# Side-chain preferences of a minibinder against integration host factor subunit beta

The binder covers one face of the long N-terminal helix of its target, together with the start of the chain and the short strand that follows the helix. This surface is hydrophobic along its middle and bordered by charged and polar side chains. The target is integration host factor subunit beta from Xanthomonadaceae, part of a bacterial DNA-bending protein. All structures and binding outcomes described here come from computation, and none has been measured.

Target sequence: MTQAEASSIVDTVTEVVALMLLEHGRVNINRFGRFRLQHKPPRQARNPKTGETVQVGERVAVQFTAADELKRRFLDSKNGNRLE

Starting design: SEEERNSVPNLQAMANRLLAQLAELKKNPLSGIPKRFIRKLENLAHLILSILARIDREGPGTPAAKEDRRILYGLIQIMAEFVAGIQEEVAAQ

This is the structural model for those sequences.
């Protein structure tokens, strides 16, 4: 397998994950976890240079929640168990 | 066994199952899943099949081929779990 082929596989997977998040707000990968868009409410902030209050509008962040199986694999790895 | 699991025939079967699942998703116009996303995944599965055909021609038993087959197994599994997750989202609608 060439380096270009490996790179294309990785790029395609990451691109589809990003596009699914954009289109549907969440992406689930069984046994690994779930990505979802998280809304952050509007808030006020201060311009540190001028001291003026500014409005920060609603924001969106990406939240990841690990599946229980993934968390168990990390615990097993710390204890020296072989990951599957 | 790991060697059987990573065999070219088994990896090909796994990739072809992915293609069948993607074809079913493409048939569902109510899924809301853009066909361009499905086509990207189909193209990736076809790339994997082409790499497997080359490994088979060049000798699947070399150390480099064994490592490539191990990596491809992991990638196909990730794709399978991703496609299963998409199917669950569609069914929930």
């Amino acid at each position: 397998m060439t380096q270009a082929e490996a790179s294309s596989i990785v790029d395609t997977v990451t691109e589809v994950v990003a596009l699914m998040l954009l289109e549907h707000g969440r992406v689930n990968i069984n046994r690994f976890g779930r990505f979802r868009l998280q809304h952050k409410p509007p808030r006020q902030a201060r311009n540190p240079k001028t001291g003026e209050t500014v409005q920060v509008g609603e924001r969106v962040a990406v939240q990841f929640t690990a599946a229980d199986e993934l968390k168990r694999r990390f615990l097993d790895s710390k204890n020296g168990n072989r990951l599957e | 066994s790991e060697e059987e699991r990573n065999s070219v025939p088994n990896l090909q079967a796994m990739a072809n199952r992915l293609l069948a699942q993607l074809a079913e998703l493409k048939k569902n116009p109510l899924s809301g899943i853009p066909k361009r996303f499905i086509r990207k995944l189909e193209n990736l599965a076809h790339l994997i099949l082409s790499i497997l055909a080359r490994i088979d021609r060049e000798g699947p038993g070399t150390p480099a081929a064994k490592e490539d087959r191990r990596i491809l197994y992991g990638l196909i599994q990730i794709m399978a779990e991703f496609v299963a997750g998409i199917q669950e989202e569609v069914a929930a609608q």

The 93-residue minibinder meets the target through its third and fourth helices. Every substitution is in the binder, and each mutant is compared with the working design, meaning the best variant up to that point.

## Binder helix 3 along the target helix

R54L, in helix 3, lowers predicted affinity and is not kept. The arginine forms a salt bridge with target E5, which leucine cannot do. Loss of that charge pair is a plausible cause, but the mutant's placement on the target is too uncertain for its contacts to be read.

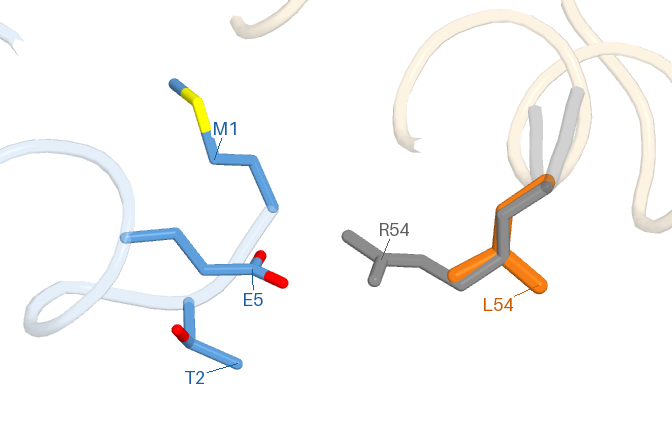
R54L is shown with target M1, T2 and E5, with the old side chain in gray, the new one in orange and target residues in blue. Dashes in these pictures mark polar contacts in a single prediction; the description keeps to bonds found in a majority of the models.

G32I, at the other end of helix 3, leaves predicted affinity about the same. Glycine and isoleucine both hydrogen-bond to target H24 through the binder backbone, an interaction that needs no particular side chain. Binder F82 gains a contact with target I29 without evident benefit, and glycine stays.

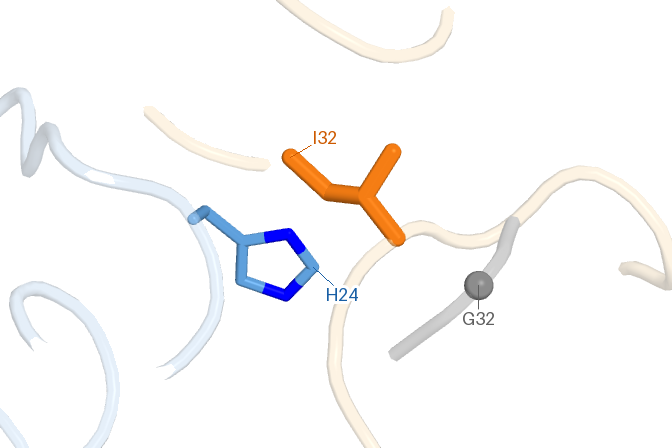
G32I is shown beside target H24, with the old binder superimposed on the new pose.

L47N, midway along helix 3, is computed to be neutral and is not adopted. The leucine only grazes target E5, S8 and I9, so little seems to be lost when the polar asparagine makes no lasting contact. Elsewhere, binder L72 reaches target M1 and binder F82 reaches target V17, while binder I86 leaves target M20.

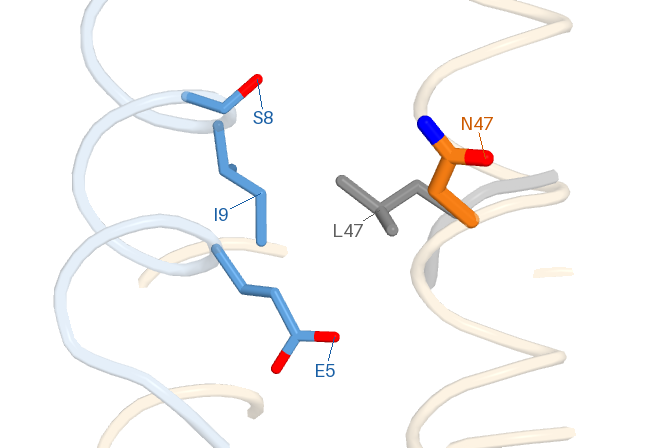
L47N is shown with target E5, S8 and I9.

## The rim and the hydrophobic face

E89A, in helix 4, raises predicted affinity, and this mutant becomes the working design. The glutamate lies against target R26 and forms a salt bridge with it, whereas alanine only brushes target H24. Binder F82 gains target V17 and binder I86 loses target M20, but the same shifts accompany the neutral L47N. The contacts therefore do not explain the gain. One possibility is that this peripheral salt bridge does not repay the cost of ordering and desolvating the glutamate.

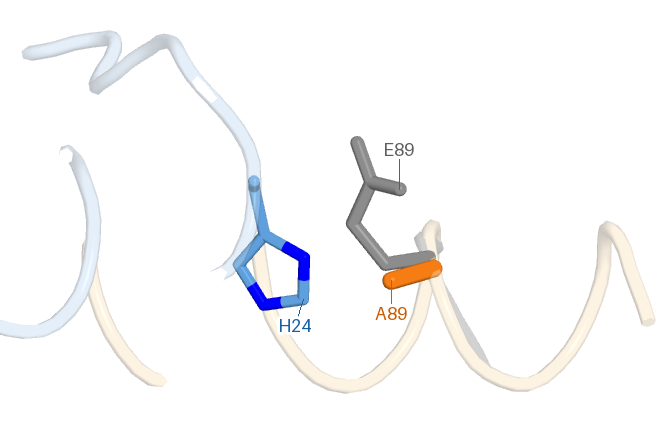
E89A is shown near target H24, with the old binder superimposed on the new pose.

The I71V mutant is expected to be a weaker binder, so isoleucine stays at this helix 4 position. Both side chains rest against target M1, although valine is shorter by one carbon and may fill the space less well. Contacts gained elsewhere, from binder G32, I33 and L72 to target H24, M20 and M1 respectively, apparently do not compensate.

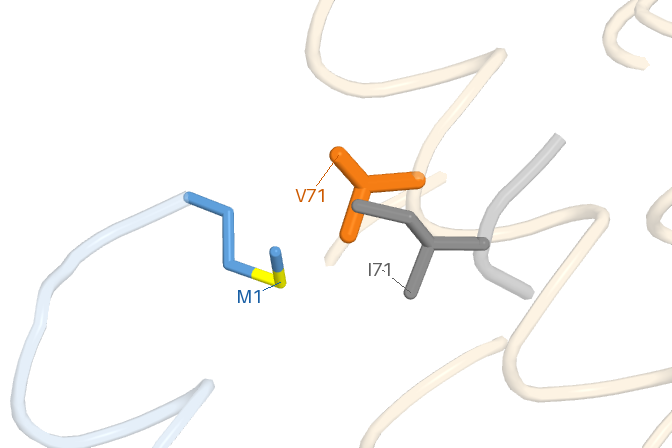
I71V is shown next to target M1.

P34T, near the start of helix 3, is computed to be highly favorable and joins E89A in the working design. Proline sits against target E23, while threonine makes only glancing contact with target E23 and H24. The neighbors change more: binder S31 gains a hydrogen bond to target E23, and binder I33 settles against target L19 and L22. Farther away, binder I51 loses target M1. Proline restricts the backbone, so removing it may let this segment fit more closely around the end of the target helix.

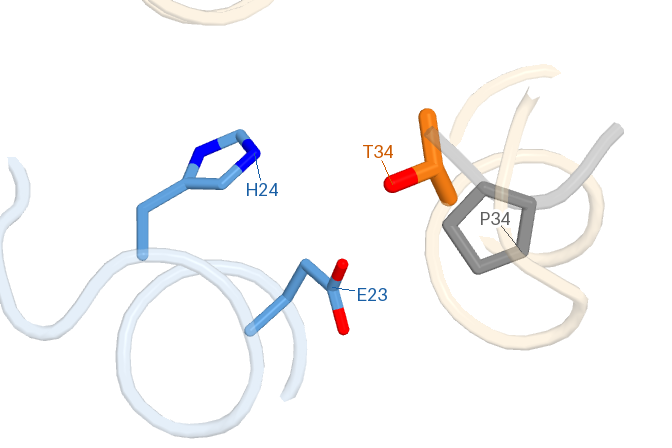
P34T is shown with target E23 and H24.

With L75V, in helix 4, predicted affinity is essentially unchanged, and leucine is retained. Either residue lies against target I9, and the mutant also restores the contact between binder I51 and target M1. This hydrophobic spot appears to accept the shorter branched side chain.

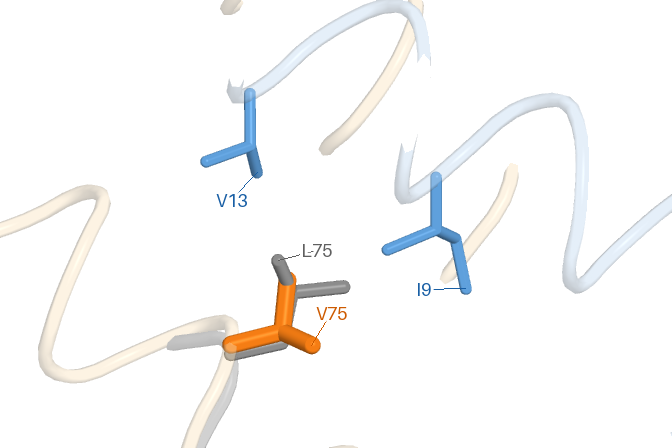
L75V is shown with target I9 and V13.

## The target strand and N terminus

E81Y, in helix 4, makes the design far less likely to bind, by the model, and is set aside. In the working design, the glutamate hydrogen-bonds to target N28 and lies against target N30. Tyrosine instead bonds to the backbone of target N28 and contacts N28 and I29, leaving N30. Binder K40, F82 and A89 also lose their respective contacts with target V16, V13 and H24. The bulky ring may find its own contacts at the expense of the wider fit.

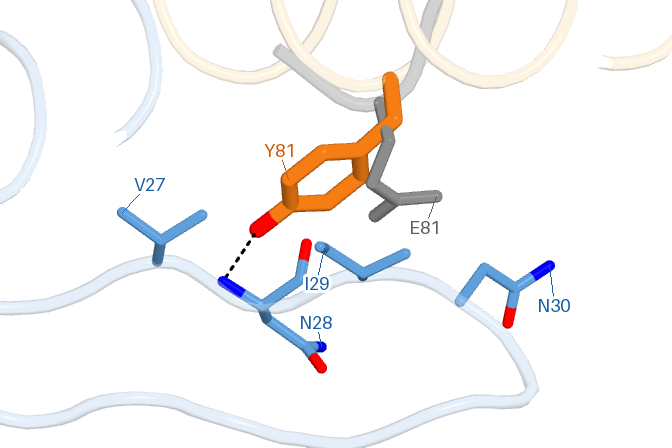
E81Y is shown with target V27, N28, I29 and N30.

The I71L mutant is expected to bind about as well as the working design and is not carried forward. Leucine touches target M1 more lightly than isoleucine does, and binder A89 loses target H24. Since valine keeps the M1 contact yet fares worse, that contact alone does not explain the results at this position. Side-chain volume, which leucine preserves, may matter more.

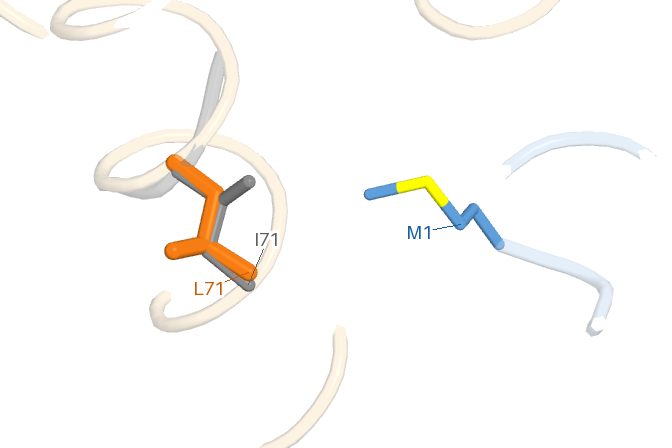
I71L is shown beside target M1.

Predicted affinity is much lower with D68V, in helix 4, so aspartate is kept. The aspartate both touches target M1 and hydrogen-bonds to its backbone. Valine still touches M1 but has no side-chain acceptor, and no contacts change elsewhere. The lost hydrogen bond is the likely cause, suggesting that nonpolar contact alone is insufficient here.

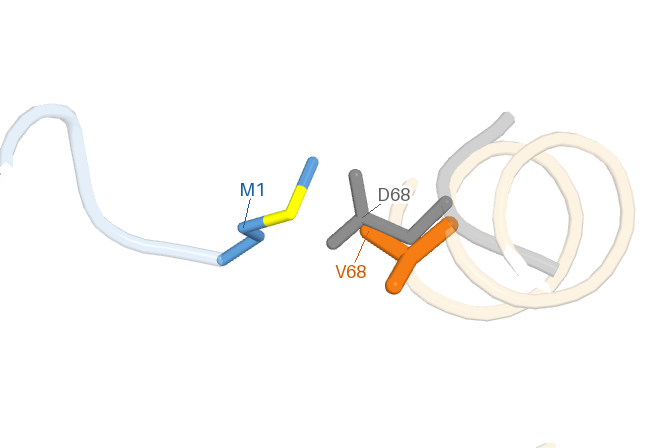
D68V is shown with target M1.

E81L is computed to be strongly unfavorable and is discarded. Leucine gives up the hydrogen bond to target N28 and only skims target I29 and N30. As with tyrosine, binder K40 loses target V16 and binder F82 loses target V13, and here binder F37 also parts from target E23. A hydrophobic side chain seems poorly suited to these target asparagines, with effects that may spread across the interface.

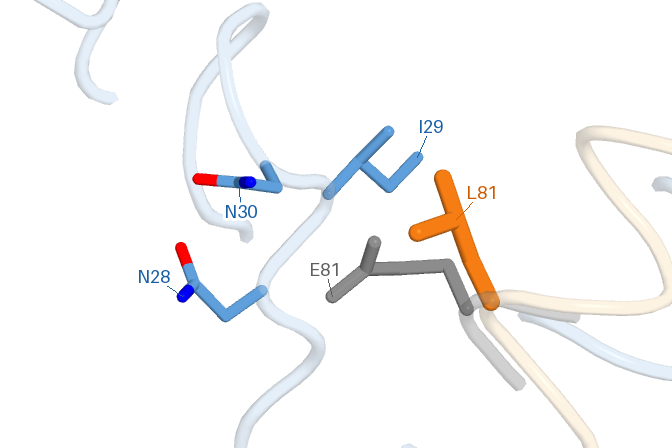
E81L is shown with target N28, I29 and N30.

By the model, the E81Q mutant is about as likely to bind as the working design, which keeps its glutamate. Glutamine stays against target N30 but lacks the hydrogen bond to target N28, and binder A89 loses target H24. Neither that bond nor the negative charge therefore appears essential. What glutamate and glutamine share, unlike tyrosine and leucine, is a flexible polar side chain that fits against N30.

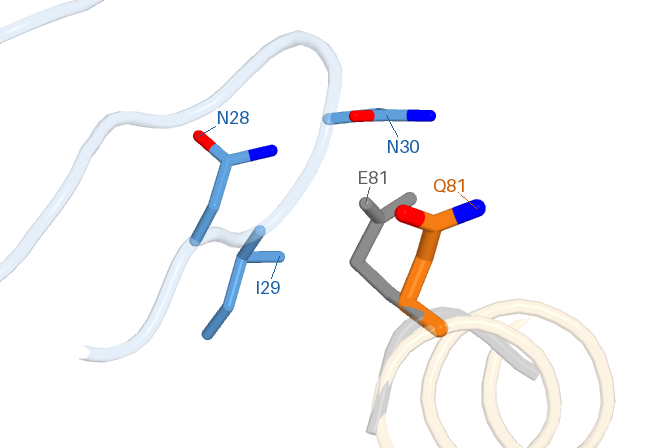
E81Q is shown alongside target N28, I29 and N30.

## The helical face and its flanks

The F37V mutant is expected to be a stronger binder, and this helix 3 substitution enters the working design. Phenylalanine spans target V16, L19, M20 and E23, whereas valine contacts only L19. Target M20 also exchanges binder F82 for binder I86 as a partner. The smaller side chain may let the helices settle together more comfortably, although the contacts do not establish this.

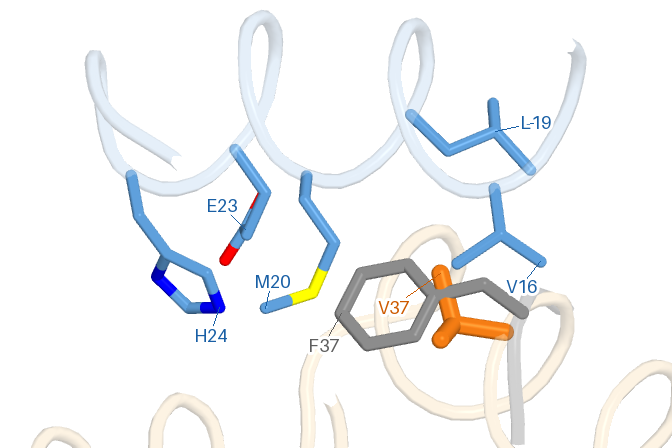
F37V is shown with target V16, L19, M20, E23 and H24.

A64K, early in helix 4, has no appreciable effect on predicted affinity and is left out. Alanine has no stable contact with the target, and the longer lysine only just reaches target M1. Binder L41 loses target V16 with no clear penalty. The added charge probably remains mostly in solvent.

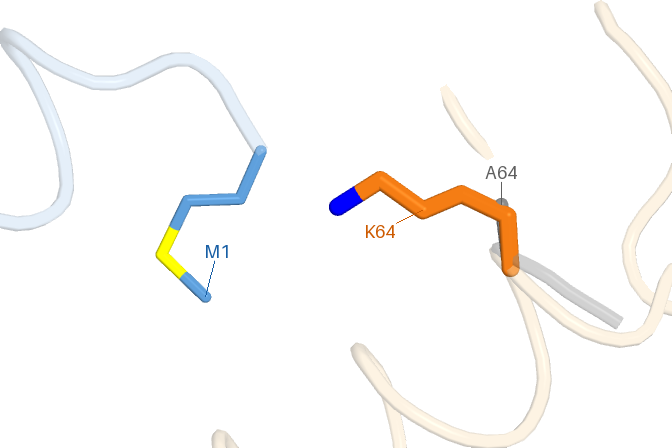
A64K is shown near target M1.

K35R, in helix 3, is computed to be neutral, and lysine remains. Neither side chain engages the target persistently, though binder L41 again loses target V16. The result is consistent with an exchange of like charges outside the interface.

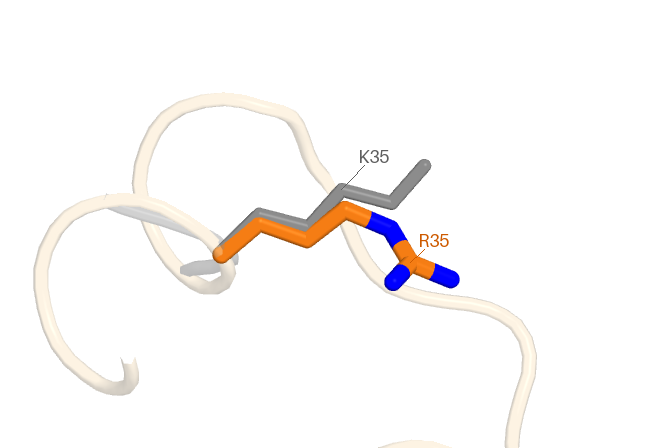
K35R is shown with no target residue near enough to be drawn.

L75V, now in a working design that carries F37V, again leaves predicted affinity level and is not adopted. Valine preserves the contact that leucine makes with target I9. Binder V37 additionally reaches target V16 and M20, and binder I51 reaches target M1, so added contacts do not by themselves signal a better design.

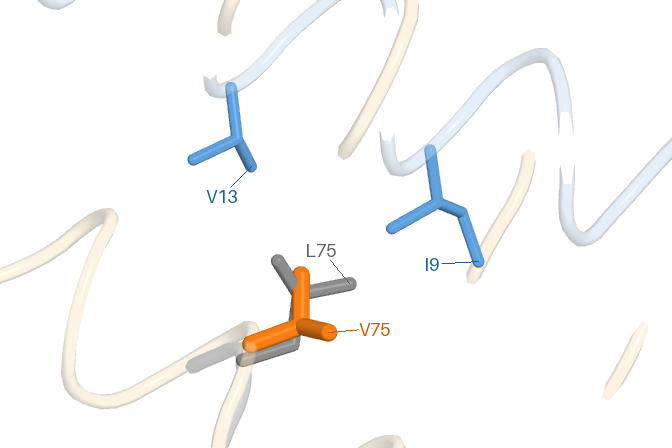
L75V is shown alongside target I9 and V13.

## The assembled interface

The best design of the series is P34T+F37V+E89A. Its predicted affinity is much higher than that of the starting design, and its interface is modelled with confidence.

Final design: SEEERNSVPNLQAMANRLLAQLAELKKNPLSGITKRVIRKLENLAHLILSILARIDREGPGTPAAKEDRRILYGLIQIMAEFVAGIQEAVAAQ

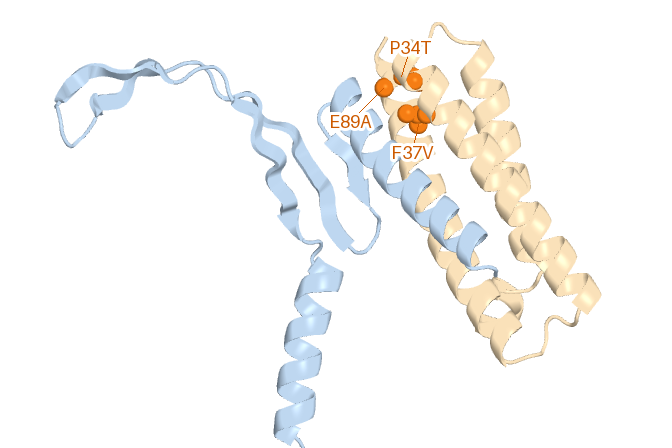
The whole final complex is shown with the target in pale blue, the binder in pale orange and the side chains that differ from the start as orange spheres.

## What this surface favors in a binder

The predictions favor a nonpolar face along the target helix. Binder I33 and V37 cover target L19, binder L41 meets target V16, and binder L44 and L75 share target I9. Binder F82 spans target V13, V16, V17 and V27, while binder I86 covers target M20. Most of these roles rest on the modelled structure alone. Among the binder positions that are varied, valine is preferred to phenylalanine at 37, isoleucine or leucine suits 71, and leucine or valine serves at 75.

Around that face, the predictions favor polar partners: binder D68 for the backbone of target M1, binder R54 for target E5, and glutamate or glutamine at binder position 81 beside target N30. Threonine is much preferred to proline at binder position 34, apparently because binder S31 and I33 then fit better around target L19, L22 and E23. Alanine is preferred to a salt-bridging glutamate at binder position 89, and the substitutions at 32, 35, 47 and 64 make little difference. The binder changes computed to be most costly are valine at 68 and tyrosine or leucine at 81, followed by leucine at 54 and valine at 71.